A nanobody interface with the molybdopterin synthase sulfur carrier subunit from Chitinophaga

The surface that the binder covers on the Chitinophaga molybdopterin synthase sulfur carrier subunit comprises a hydrophobic patch spread over several strands, a stretch of accessible backbone, and the C-terminal tail. All structures and effects on binding described here are computed rather than measured, the effects reflecting how a structure prediction rates each interface.

Target sequence: MPLTILCFGPVATITQQPRFEWPHAQDTASLQAALETRYPALQHTTYRMAVNKCLHNGVQSLEDGAEIALLPPFSGG

Starting nanobody: EVQLVESGGGLVQAGGSLRLFCAASGFTLSDAIMAWLRQAPGKRREWVALIIDRVNTFYADSVKDRFTISRDNAKNTVSLQMNSLKPEDTAIYFCARIKGFRVDLWGQGTQVTVSS

Residues are numbered sequentially along each chain, without an antibody numbering scheme. In the starting model, binder F58 in CDR2 lies against target F8, A50, K53, A69 and L71, while the backbone of binder Y59 hydrogen-bonds to that of target K53 and L55. Binder W47, L50 and I98 gather around F74 in the target's tail.

The first design carries T57M in CDR2, and predicted binding is essentially unchanged. Threonine only grazes target K53, and the longer methionine does the same. The starting sequence remains the best design so far.

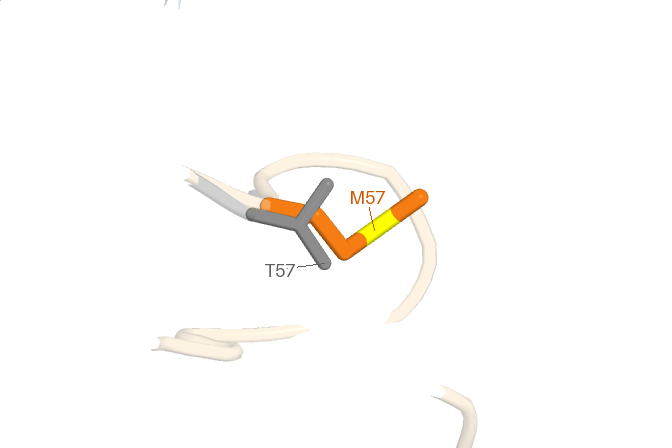
T57M, with the old side chain in gray and the new in orange; target residues, blue in close-ups, are too distant to appear here. The close-ups each come from a single predicted structure, whose polar contacts are dashed; the text counts only contacts that most of the models share.

D31G in CDR1 also leaves the modelled interface about as it was. Neither residue makes a consistent contact with the target, which probably explains why the charged side chain is dispensable. The substitution is not retained.

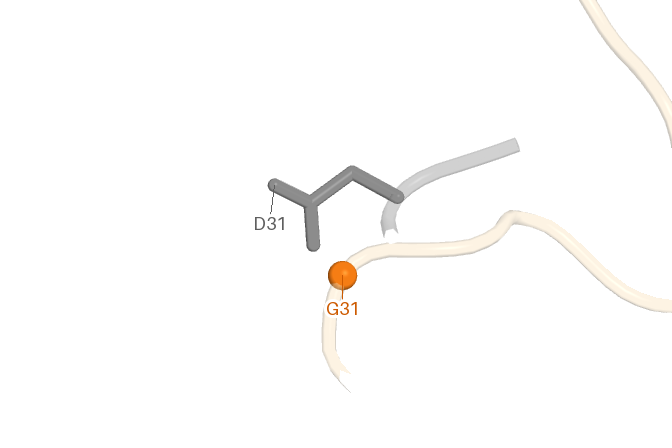
D31G, with no target residue near enough to be drawn.

I98L in CDR3 is predicted to improve binding greatly. Both isomers rest against target F74, and elsewhere binder L50 loses contact with target L71, as does binder F101 with target P10. Moving the side-chain branch away from the backbone may give a better fit against the aromatic ring, although the contacts alone do not explain so large a gain. This becomes the best design so far.

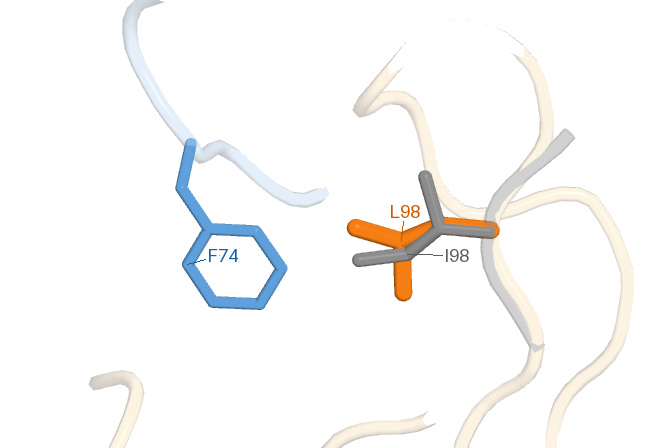
I98L beside target F74, with the old binder superimposed on the new pose.

Adding L50F in CDR2 is computed to be roughly neutral. Leucine touches only target F74, whereas phenylalanine also reaches L55 and L71. Binder W47 loses its own contact with target L55, however, so the ring may simply redistribute the packing. L50 stays.

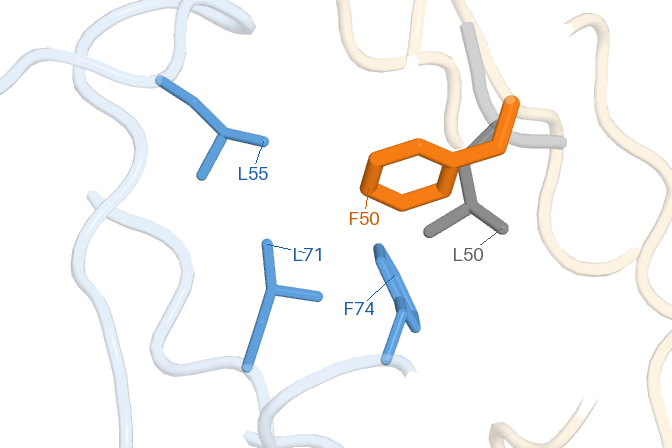
L50F with target L55, L71 and F74.

With Y59E in CDR2, the modelled interface deteriorates sharply. The backbone hydrogen bonds to target K53 and L55 persist, and binder D61 gains a contact with target H56, so the contacts offer no clear cause. Tyrosine may support this segment of the binder in a way that a charged glutamate cannot, and it is kept.

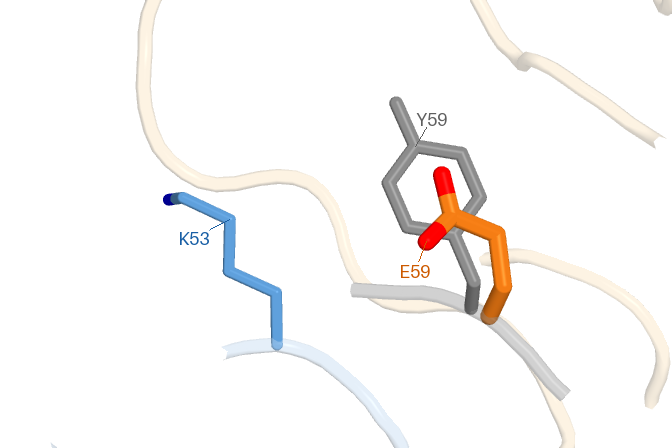
Y59E next to target K53.

F101W in CDR3 is expected to enhance affinity. In the best design so far, phenylalanine contacts target F8 and P72; tryptophan keeps both and adds L71 and F74, although binder V103 loses its packing against target G76. The larger indole appears to bridge the hydrophobic strands and the tail. F101W is carried forward with I98L.

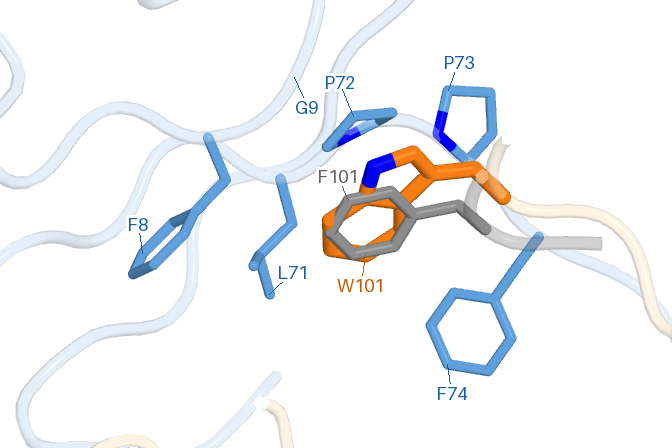
F101W among target F8, G9, L71, P72, P73 and F74.

On this background, N56W in CDR2 is predicted to impair binding. Tryptophan maintains the contact with target F8 and adds L6, but a backbone hydrogen bond from binder V55 to target K53 disappears. The added hydrophobic contact seemingly fails to compensate, and N56 is retained.

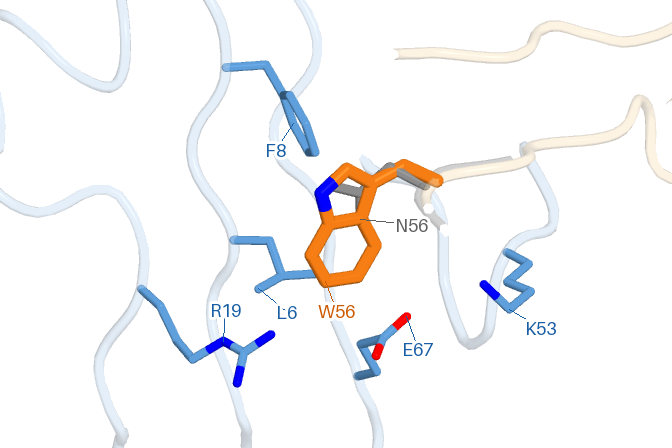
N56W with target L6, F8, R19, K53 and E67.

V103T in CDR3 makes little difference to predicted binding. Valine and the similarly shaped but polar threonine both just brush target S75 and G76, so the hydroxyl has little to engage. The best design so far stands.

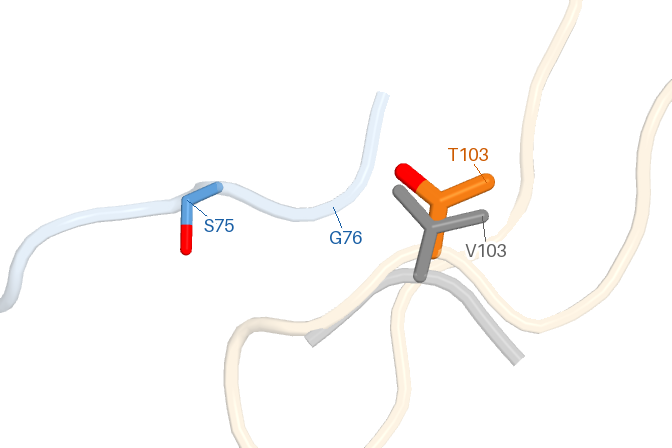
V103T near target S75 and G76.

The design with T57K is computed to be about as favorable as the best design so far and is not adopted. Lysine, like threonine, makes only marginal contact with target K53, and the two positive charges can presumably stay apart.

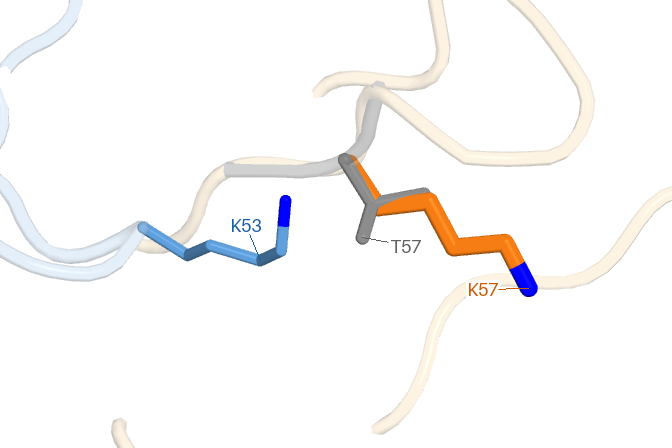
T57K beside target K53.

F58E in CDR2 is expected to reduce affinity severely. Phenylalanine covers target F8, A50, K53, A69 and L71, whereas the glutamate variant cannot be placed with confidence. A carboxylate is probably a poor substitute for a ring on this largely nonpolar patch, even with a lysine nearby. F58 remains.

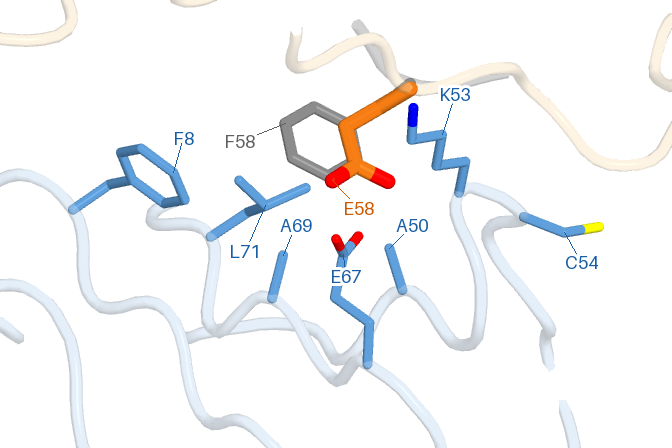
F58E with target F8, A50, K53, C54, E67, A69 and L71.

T57D has no appreciable effect on the modelled interface. Aspartate turns a glancing contact with target K53 into a salt bridge, but the attraction may be offset by the cost of removing water from the two charges. The substitution is set aside.

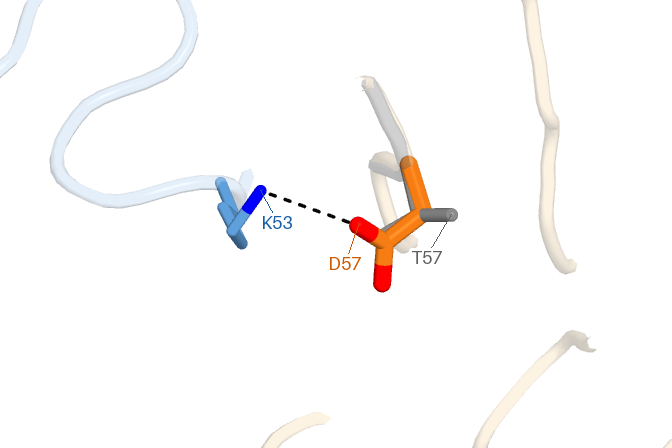
T57D beside target K53.

Predicted binding likewise holds steady with T57L. Leucine skims target K53 much as threonine does, apparently finding no hydrophobic surface to cover, and T57 stays.

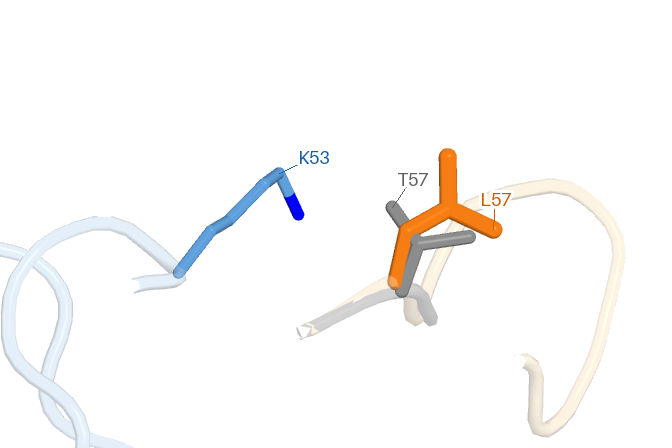
T57L beside target K53.

N56L is computed to be unfavorable and is dropped. Leucine is close to asparagine in size and still contacts target F8, yet the hydrogen bond from binder V55 to target K53 is again lost. Bulk alone therefore seems an unlikely explanation at this position.

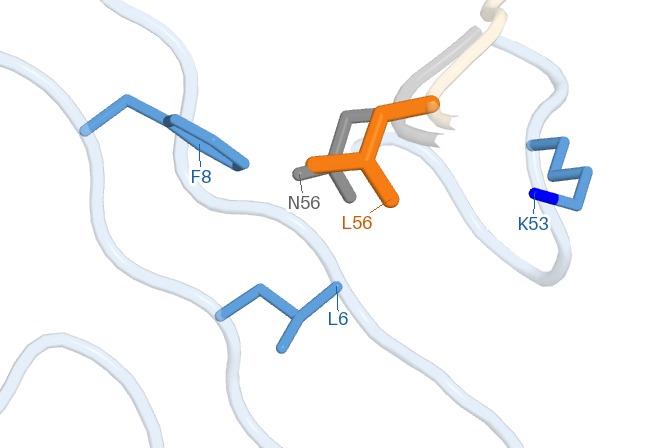
N56L with target L6, F8 and K53.

With W101V, the modelled interface deteriorates. Valine keeps target P72 and F74, adds P73 and forms a backbone hydrogen bond with S75, but gives up F8 and L71. Binder I33 and I52 gain contact with target F74, while the backbone hydrogen bonds from binder V55 to target K53 and from binder D61 to target L55 vanish. Extra contact with the tail apparently does not replace the hold on the body of the target, and W101 is kept.

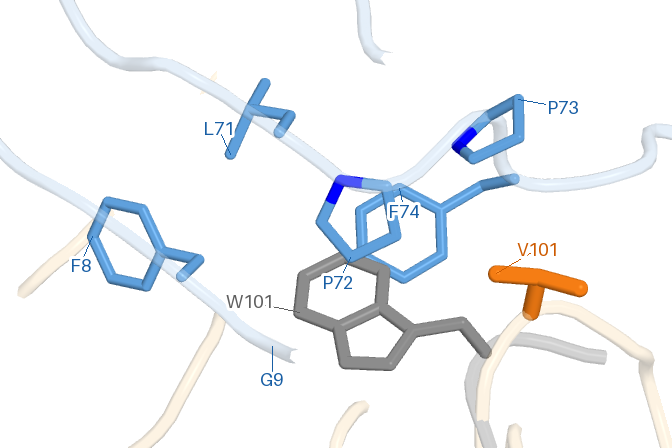
W101V among target F8, G9, L71, P72, P73 and F74.

N56R is expected to reduce affinity and is not carried forward. Arginine preserves the contact with target F8 but, like tryptophan and leucine, costs the bond between binder V55 and target K53. The same loss with such different side chains suggests that asparagine supports the local conformation of CDR2.

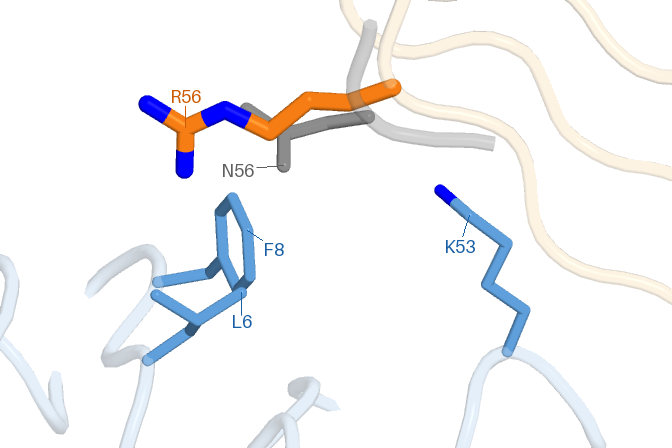
N56R with target L6, F8 and K53.

Y59D is predicted to impair binding, and tyrosine is retained. As with glutamate, the backbone hydrogen bonds to target K53 and L55 survive, leaving the decline unexplained by contacts. Since both replacements are acidic, loss of the ring cannot be separated from the gain of a negative charge.

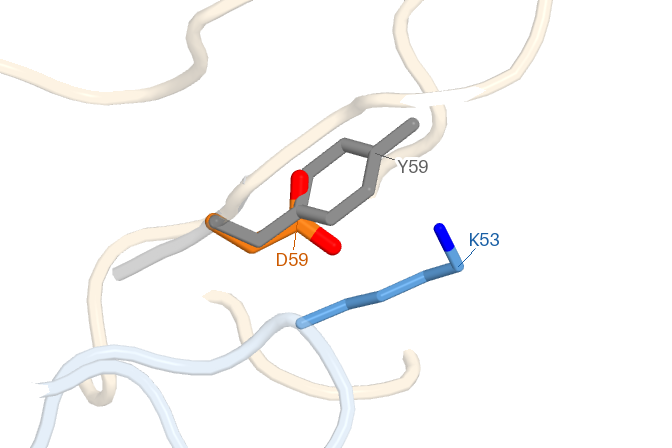
Y59D next to target K53.

The best design overall combines I98L and F101W. It is predicted to bind far better than the starting nanobody, with moderate confidence in the modelled interface.

Final sequence: EVQLVESGGGLVQAGGSLRLFCAASGFTLSDAIMAWLRQAPGKRREWVALIIDRVNTFYADSVKDRFTISRDNAKNTVSLQMNSLKPEDTAIYFCARLKGWRVDLWGQGTQVTVSS

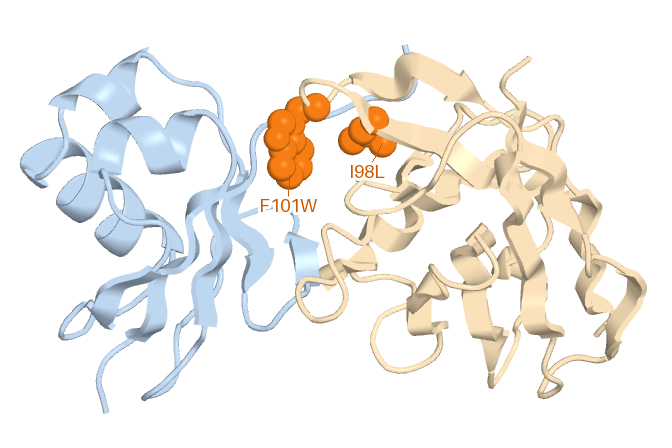
The final complex, with the target in pale blue, the binder in pale orange and the I98L and F101W side chains as orange spheres.

The predictions favor a binder that covers both the target's hydrophobic strands and its tail with well-fitted nonpolar side chains. This means phenylalanine at binder position 58 over target F8, A50, A69 and L71, leucine rather than isoleucine at 98 against target F74, and tryptophan at 101 spanning target F8, L71, P72 and F74. The favored design also bonds through its backbone to target K53 and L55, and keeps asparagine at binder position 56 and tyrosine at 59, possibly to hold CDR2 in shape. The changes to avoid in the binder are glutamate at 58, an acidic residue at 59, a small side chain such as valine at 101, and hydrophobic or long basic replacements at 56. The substitutions tried at binder positions 31, 50, 57 and 103 bring no clear predicted benefit, even when they add packing or a salt bridge.